Reading a minibinder interface one side chain at a time

The target is a bacterial HicB-like antitoxin domain-containing protein, possibly just one domain of it: MRYTIIIEHGPENFSAYAPDFPGCVAAANTERETLALMKEALEMHIEDMRERGEPIPQPSEIREVEVAA

The starting design is an 80-residue minibinder: NSNELKMIVLIKPRREGDKYVYEVRVRLGDEVFDFEVSKESLEEAFEEIYRLVNEIAKKKGYGIKAEMDKDGNYEIFIFE

This is the structural model for those sequences.
Amino acid sequence: MRYTIIIEHGPENFSAYAPDFPGCVAAANTERETLALMKEALEMHIEDMRERGEPIPQPSEIREVEVAA
Amino acid sequence: NSNELKMIVLIKPRREGDKYVYEVRVRLGDEVFDFEVSKESLEEAFEEIYRLVNEIAKKKGYGIKAEMDKDGNYEIFIFE
Repeated sequence: MRYTIIIEHGPENFSAYAPDFPGCVAAANTERETLALMKEALEMHIEDMRERGEPIPQPSEIREVEVAA
Repeated sequence: NSNELKMIVLIKPRREGDKYVYEVRVRLGDEVFDFEVSKESLEEAFEEIYRLVNEIAKKKGYGIKAEMDKDGNYEIFIFE
């Protein structure tokens, strides 16, 4: 499955979270490392949810709208 | 061995009667910090989680900012 990751840019680091999985957060000095940690966090979280019999959420849909600048 | 930031925060809800209980794991570099928060309300639980995560980050030289939206979702931002 593919889930959306939101990247936030700090002055000297990056952080990530996933809209479909509140409570999973990762941060690192590079975007590549941040995404890698976020994948690891999600995989650990999902495995734990399965072990506890919790339903795994479906990926949210992403839409874009054009706005006047 | 620069001050390389590598952080994961996992916040997992758990049911225990009428209380809002969360199991929290913070991994910062090679260190792991596990704790549990149990409070009467979501807001109290979230405030305590932020306080503890912030304490962990600050002891390692990182600043942290966290917000919870009105639906109880939250983000944690880390600033050096």

The site centers on a target strand, Cys24 to Ala28, with Gly23 just before it. Alongside lies a helical surface, nonpolar at Leu37, Ala41 and Met44 and charged at Glu40, Asp48 and Arg52. Target Glu8, Asn13, Ser15 and Tyr17 make up another part of the site. All structures and outcomes here are computed, not measured. Each step is compared with the parent, meaning the best design so far.

Step 1 changes binder Leu5 to Thr and Lys6 to Val. The predicted effect on affinity is strongly detrimental. Leu5 sits in a loop against target Asn13, Ala27 and Ala28, with a backbone hydrogen bond to Asn29, while Lys6 only grazes the target. Threonine may offer too little nonpolar surface, but the variant cannot be placed reliably and either mutation could be responsible. Neither is kept.

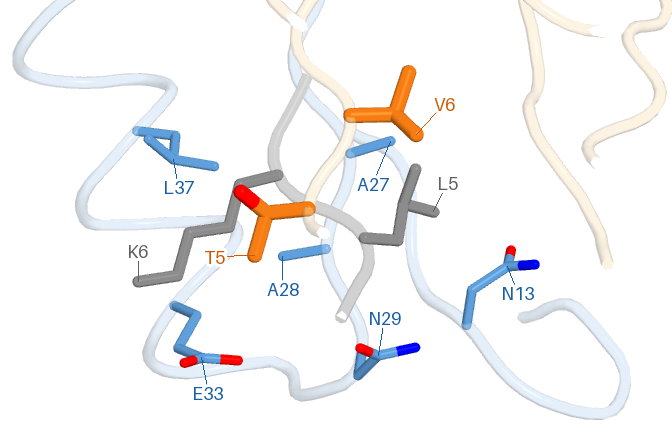
Leu5 to Thr and Lys6 to Val near target Asn13, Ala27 and Ala28, with old side chains gray, new ones orange and target residues blue. Each close-up shows one of several predicted models, with close polar atoms joined by dashes; the text follows the consensus of the predictions, so the two can differ.

Basically, step 2, Arg27 to Asp, pushes predicted binding sharply downward. Arg27, on the binder's second strand, forms a salt bridge with target Glu40. No dependable complex emerges, plausibly because an attractive pair becomes two acids facing each other. Arginine stays.

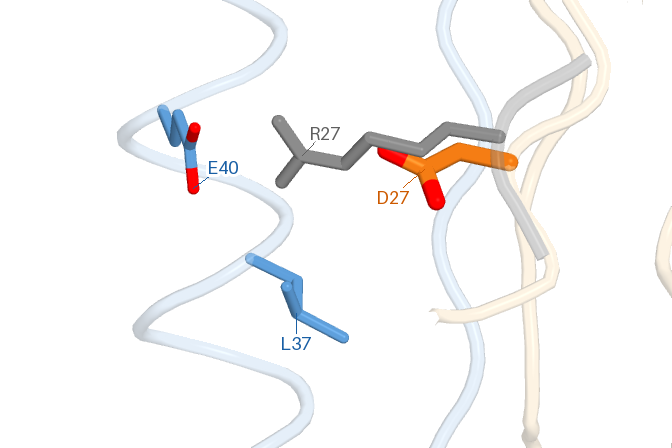
Arg27 to Asp beside target Leu37 and Glu40.

For step 3, consider Leu5 to Tyr with Met7 to Phe, which worsens modelled binding greatly. Binder Met7, on the first strand, pairs its backbone with target Ala27, a residue Leu5 also rests on. Two aromatic rings might crowd this junction, though there is no trustworthy structure to check. The parent stands.

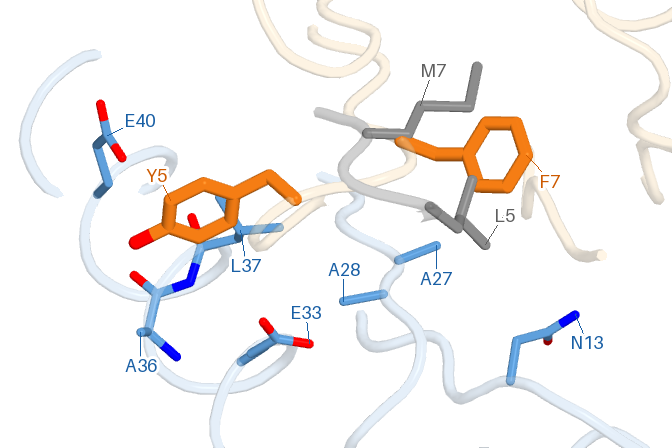
Leu5 to Tyr and Met7 to Phe near target Ala27, Ala28 and Leu37.

If Lys12 to Gln is engineered in at step 4, the target is expected to find an essentially unchanged partner. Binder Lys12 forms a salt bridge with target Asp48 but also lies near the positive Arg52. Glutamine gives up both charge interactions, still touches Asp48 and hydrogen bonds to target His45. It looks like an even trade, and lysine remains.

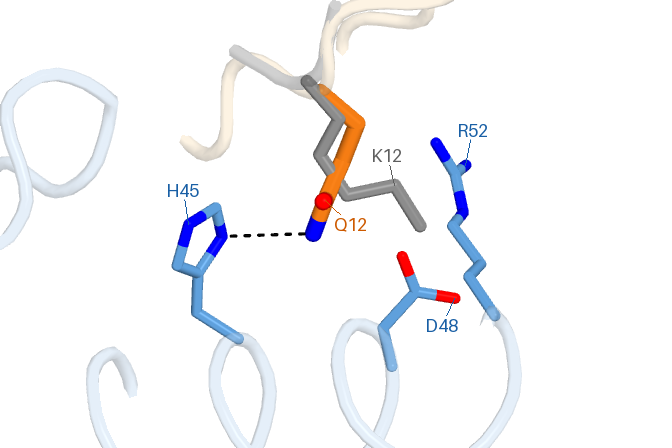
Lys12 to Gln among target His45, Asp48 and Arg52.

Step 5, Ile8 to Arg with Leu10 to Gly, is predicted to be very unfavorable for binding. These first-strand side chains both cover target Ala41 and Met44, with Ile8 also reaching Leu37 and Leu10 reaching Cys24. The variant has no convincing placement and is dropped. Putting a charge on this greasy patch while deleting the neighboring side chain probably spoils the packing.

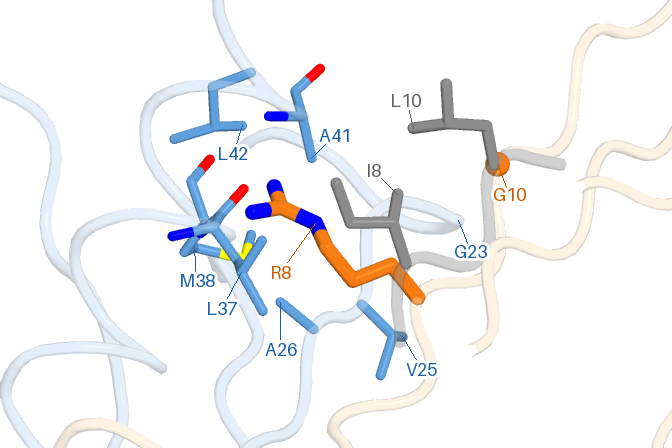
Ile8 to Arg and Leu10 to Gly near target Val25, Leu37 and Ala41.

With Tyr74 to Leu and Glu75 to Phe in place at step 6, the binder is predicted to outperform the parent. Both lie on its fifth strand. Tyr74 only brushes target Pro22 and Gly23, whereas Leu74 settles against Tyr17. Phe75 touches little, but it removes a negative charge near target Glu8. Binder Asn73 gains contact with target Pro22, while binder Lys12, Ile76 and Ile78 lose some packing. New packing and less repulsion could both contribute. This becomes the parent.

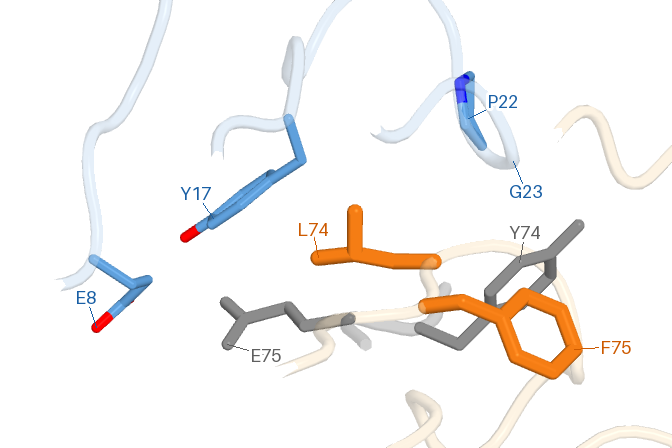
Tyr74 to Leu and Glu75 to Phe with target Glu8, Tyr17, Pro22 and Gly23.

Step 7 changes Leu5 to Lys and Met7 to Lys, and the computed effect on affinity is severely detrimental. In the parent, these residues meet target Ala27 through side-chain packing and backbone pairing. The new arrangement is uncertain, but charged lysines are presumably costly to shield from water there. The pair is discarded.

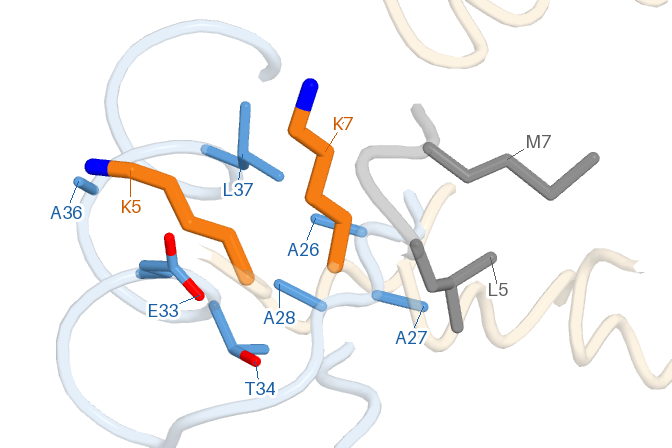
Leu5 to Lys and Met7 to Lys near target Ala27, Ala28 and Glu33.

Step 8, Val9 to Trp, drives predicted binding far downward, so valine stays. Binder Val9 makes a backbone hydrogen bond with target Val25. Tryptophan has the same backbone groups, yet no reliable complex results. Its bulk may obstruct the pairing, or the strand may need valine's beta branching, which favors an extended chain.

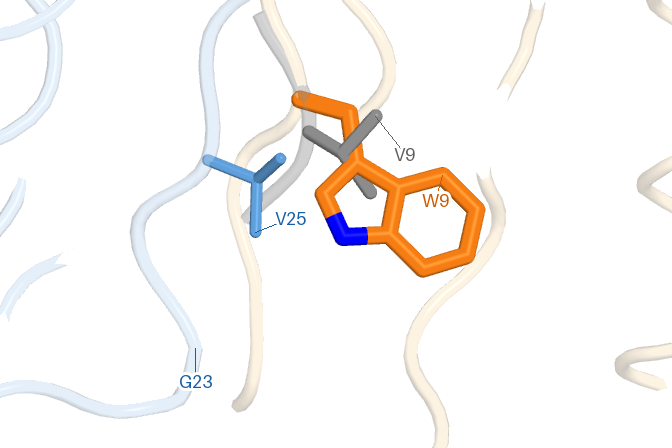
Val9 to Trp beside target Gly23 and Val25.

For step 9, consider Phe75 to Glu, which worsens predicted binding. Light contacts with target Tyr17, Gly23 and Val25 give way to a carboxylate near target Glu8. Because binder Leu74 is unchanged, this isolates position 75: phenylalanine does better in this parent, probably by avoiding that repulsion, and is retained.

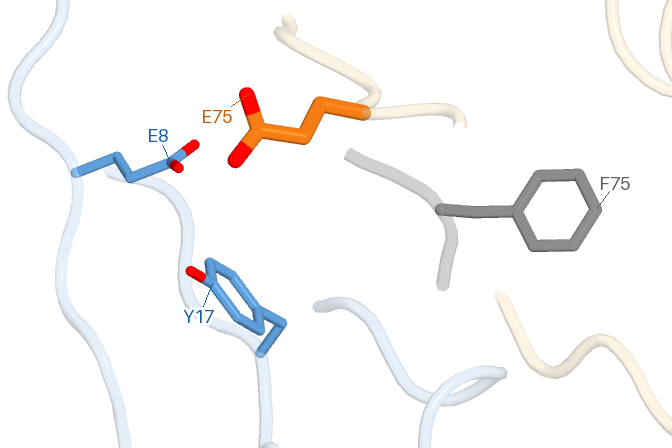
Phe75 to Glu with target Glu8 and Tyr17.

If Val9 to His goes in at step 10, the target is expected to find a much looser partner. The parent's backbone bond to target Val25 can no longer be confirmed, since the binder's position is uncertain. Histidine, like tryptophan, is a larger ring without beta branching, so the same explanations could apply. The parent is unchanged.

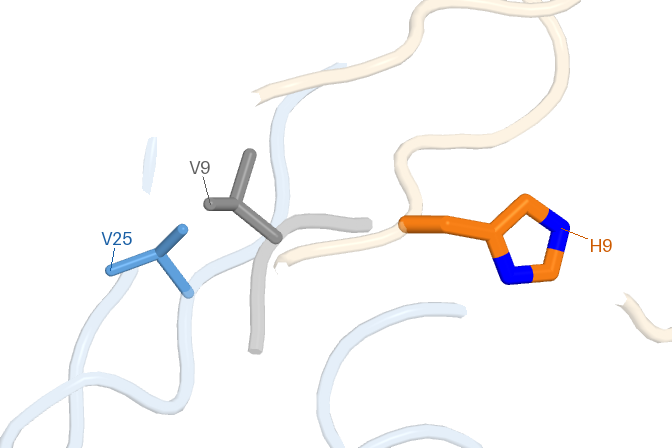
Val9 to His beside target Val25.

Step 11, Glu23 to Thr, is computed to be highly unfavorable for binding. Glu23, on the binder's second strand, forms a salt bridge with target Arg52, which a short, neutral threonine cannot replace. That loss is the likely cause, although the variant gives no firm structure. Glutamate is kept.

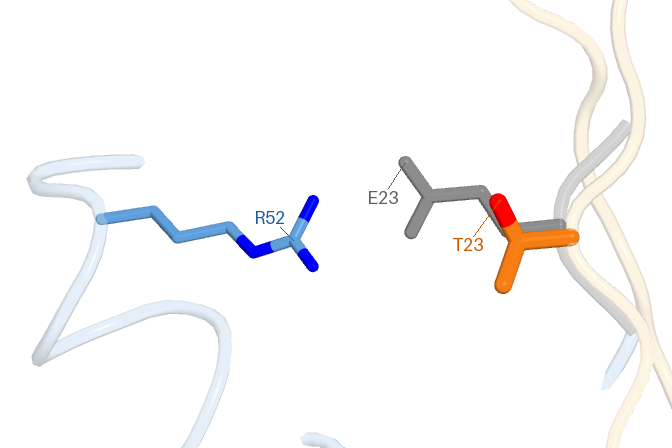
Glu23 to Thr with target Arg52.

With Phe79 to Tyr in place at step 12, the binder roughly matches the parent in predicted binding. Phe79 rests on target Ala27 and has a backbone hydrogen bond to Asn13, whereas tyrosine only skims Asn13. Neighbors seem to compensate: binder Ile78 takes over Ala27 and bonds to target Ser15, and binder Leu74 pairs with the backbone of target Gly23. The mutation is not adopted.

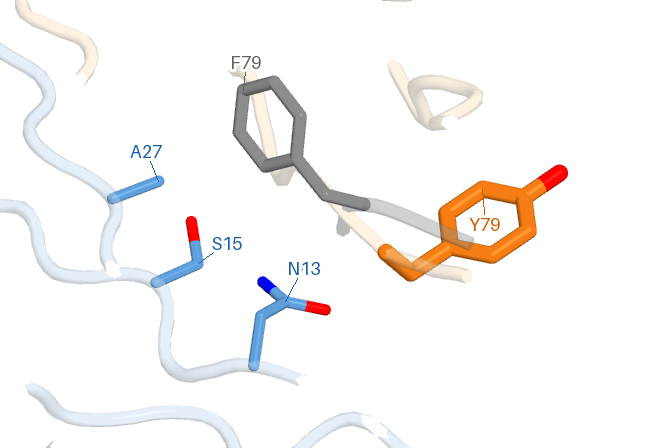
Phe79 to Tyr near target Asn13, Ser15 and Ala27.

Step 13 combines Glu23 to Lys with Tyr62 to Phe, and the expected effect on affinity is heavily detrimental. Lysine reverses the charge facing target Arg52. Binder Tyr62, in a loop, lies against target Asn13 and hydrogen bonds to Asn29, a bond that may need its hydroxyl. The complex is too uncertain to inspect, but step 11 suggests that losing Glu23 could be enough. Neither goes forward.

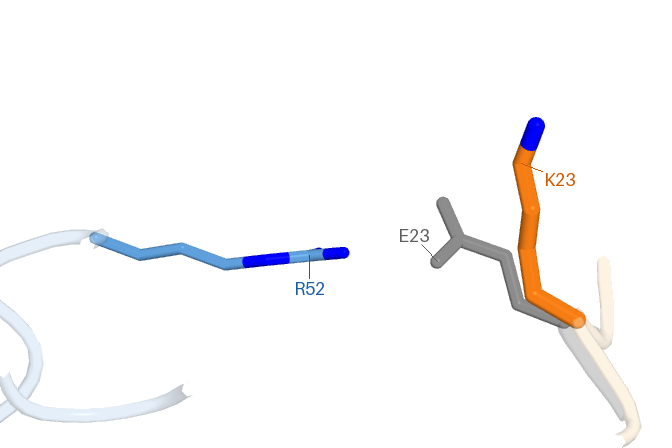
Glu23 to Lys with target Arg52.

Basically, step 14, Leu10 to Ala with Phe79 to Leu, sends modelled binding steeply downward. Binder Leu10 sits against target Cys24 and Ala41, while alanine merely grazes Gly23, and binder Ile8 loses target Met44 too. Leu79 keeps no lasting contact in place of those with target Asn13 and Ala27. New packing by binder Ile78 and Glu80 apparently cannot cover these losses, and the parent stands.

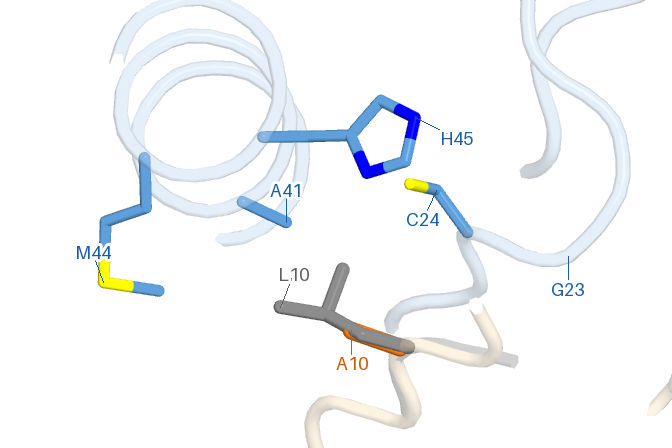
Leu10 to Ala near target Cys24, Ala41 and Met44.

For step 15, consider Glu80 to Asn, which improves predicted binding. At the binder's C terminus, glutamate hardly reaches target Pro11 and Asn13. Asparagine nestles against Asn13 and makes a backbone hydrogen bond to it. Elsewhere, binder Lys6 meets target Leu37, binder Phe77 meets target His9, and binder Leu74 pairs with target Gly23. A shorter, neutral residue may let the chain end lie closer. This is the new parent.

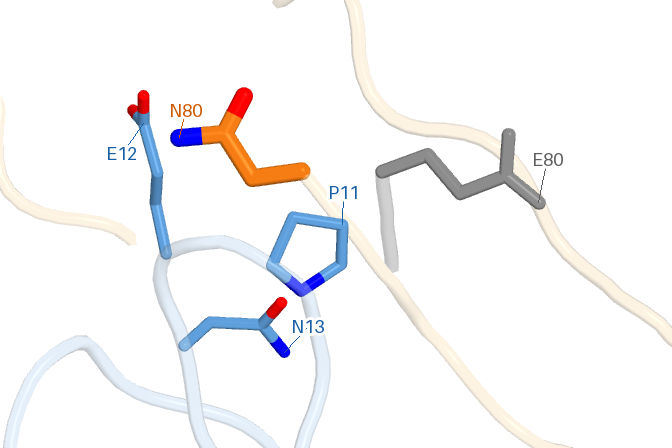
Glu80 to Asn beside target Pro11, Glu12 and Asn13.

If Ile8 to Val and Leu74 to Asn are introduced at step 16, the target is predicted to find a far looser partner. Valine keeps target Leu37 but loses Ala41, which binder Leu10 also releases. Asn74 loses the backbone bond to target Gly23 and only brushes Pro22. Binder Ile76 and Phe77 gain contacts, seemingly too little to compensate. Either mutation could dominate, and both are dropped.

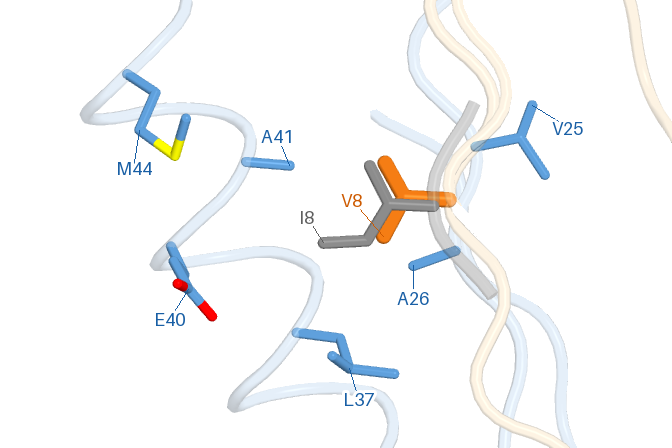
Ile8 to Val facing target Leu37, Ala41 and Met44.

Step 17, Lys12 to Arg with Ile76 to Gln, is modelled as unfavorable for binding. Arginine keeps the salt bridge to target Asp48 and adds one to Glu54, but also presses against the like-charged Arg52. Binder position 76 makes only glancing contact either way. The contacts gained by binder Lys6, Leu74 and Phe77 in step 15 disappear, which may outweigh the extra bridge. The parent stays.

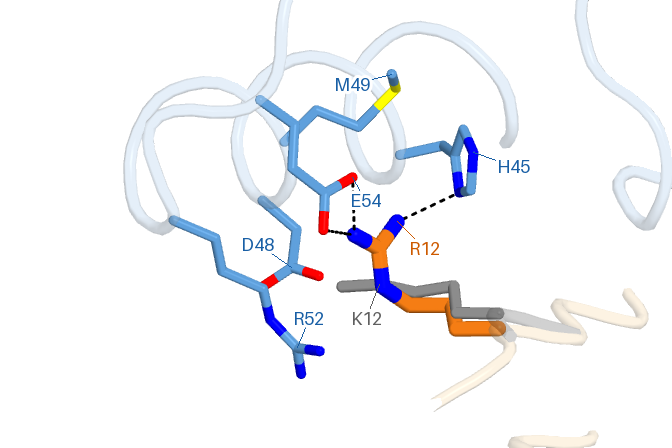
Lys12 to Arg among target His45, Asp48, Arg52 and Glu54.

With Met7 to Ala and Phe75 to Glu in place at step 18, the binder is predicted to outperform the parent. Ala7 preserves the backbone bond to target Ala27. Where Phe75 leans on target Pro22, Glu75 hydrogen bonds to the Gly23 backbone and lies against Gly23 and Val25. Binder Phe77 gains target Tyr17 and Val25, and binder Asn80 bonds to target Glu12, although binder Leu5, Lys6 and Ile11 lose some contact. Unlike in step 9, the glutamate shows no close approach to target Glu8. Ala7 or the inherited Asn80 may allow a different fit, or alanine may simply outweigh a cost at position 75. Both mutations are kept.

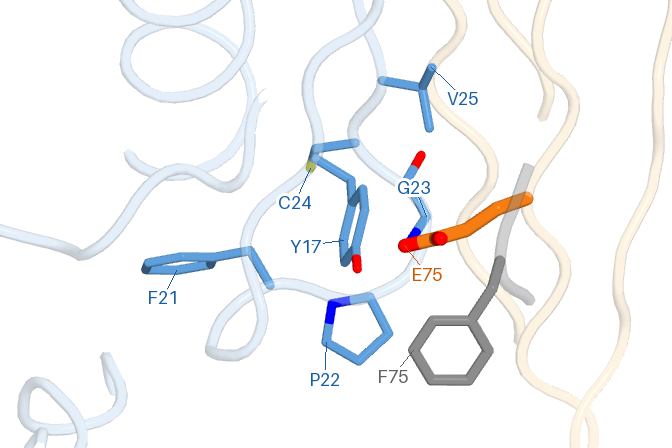
Phe75 to Glu near target Pro22, Gly23 and Val25.

Step 19 changes Glu23 to Gln and Phe77 to Leu. The predicted effect on affinity is detrimental. Gln23 loses the salt bridge to target Arg52 and turns up at Asn13, while Leu77 leaves target Ser15, Tyr17 and Val25 and just grazes Met44. The whole binder sits differently, perhaps because two anchors weaken together. Neither mutation is retained.

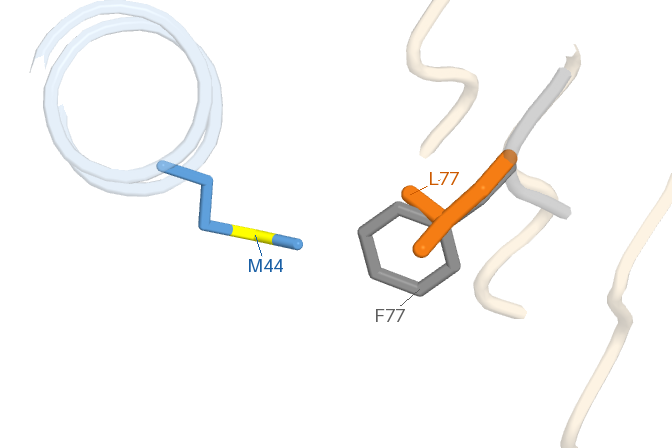
Phe77 to Leu with target Met44.

The best design comes from step 18 and differs from the start by Met7 to Ala, Tyr74 to Leu and Glu80 to Asn. It has a confidently modelled interface and is predicted to bind far better than the start: NSNELKAIVLIKPRREGDKYVYEVRVRLGDEVFDFEVSKESLEEAFEEIYRLVNEIAKKKGYGIKAEMDKDGNLEIFIFN

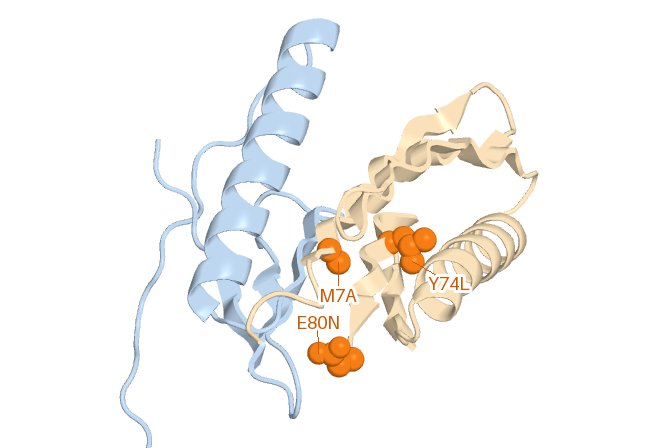
The final complex, with the target pale blue, the binder pale orange and side chains that differ from the start as orange spheres.

The predictions favor a binder strand whose positions 7, 9 and 11 pair with the backbone of target Ala27, Val25 and Gly23. Alanine suits position 7, and valine does much better than tryptophan or histidine at 9. Binder Leu5, Ile8 and Leu10 supply aliphatic packing. Every variant that alters them fares badly, though always alongside a second mutation.

They also favor complementary charges along the target helix, with binder Arg27 facing Glu40 and binder Glu23 facing Arg52, while position 12 accepts lysine or glutamine. Toward the binder's C terminus, the preferred combination has leucine at 74, an aromatic ring at 77 over target Tyr17 and Val25, and neutral asparagine at 80 beside target Asn13. The choice at 75 depends on its surroundings. Avoid rings at position 9, smaller or charged residues on the nonpolar patch, and the loss of the salt bridge from either position 23 or 27.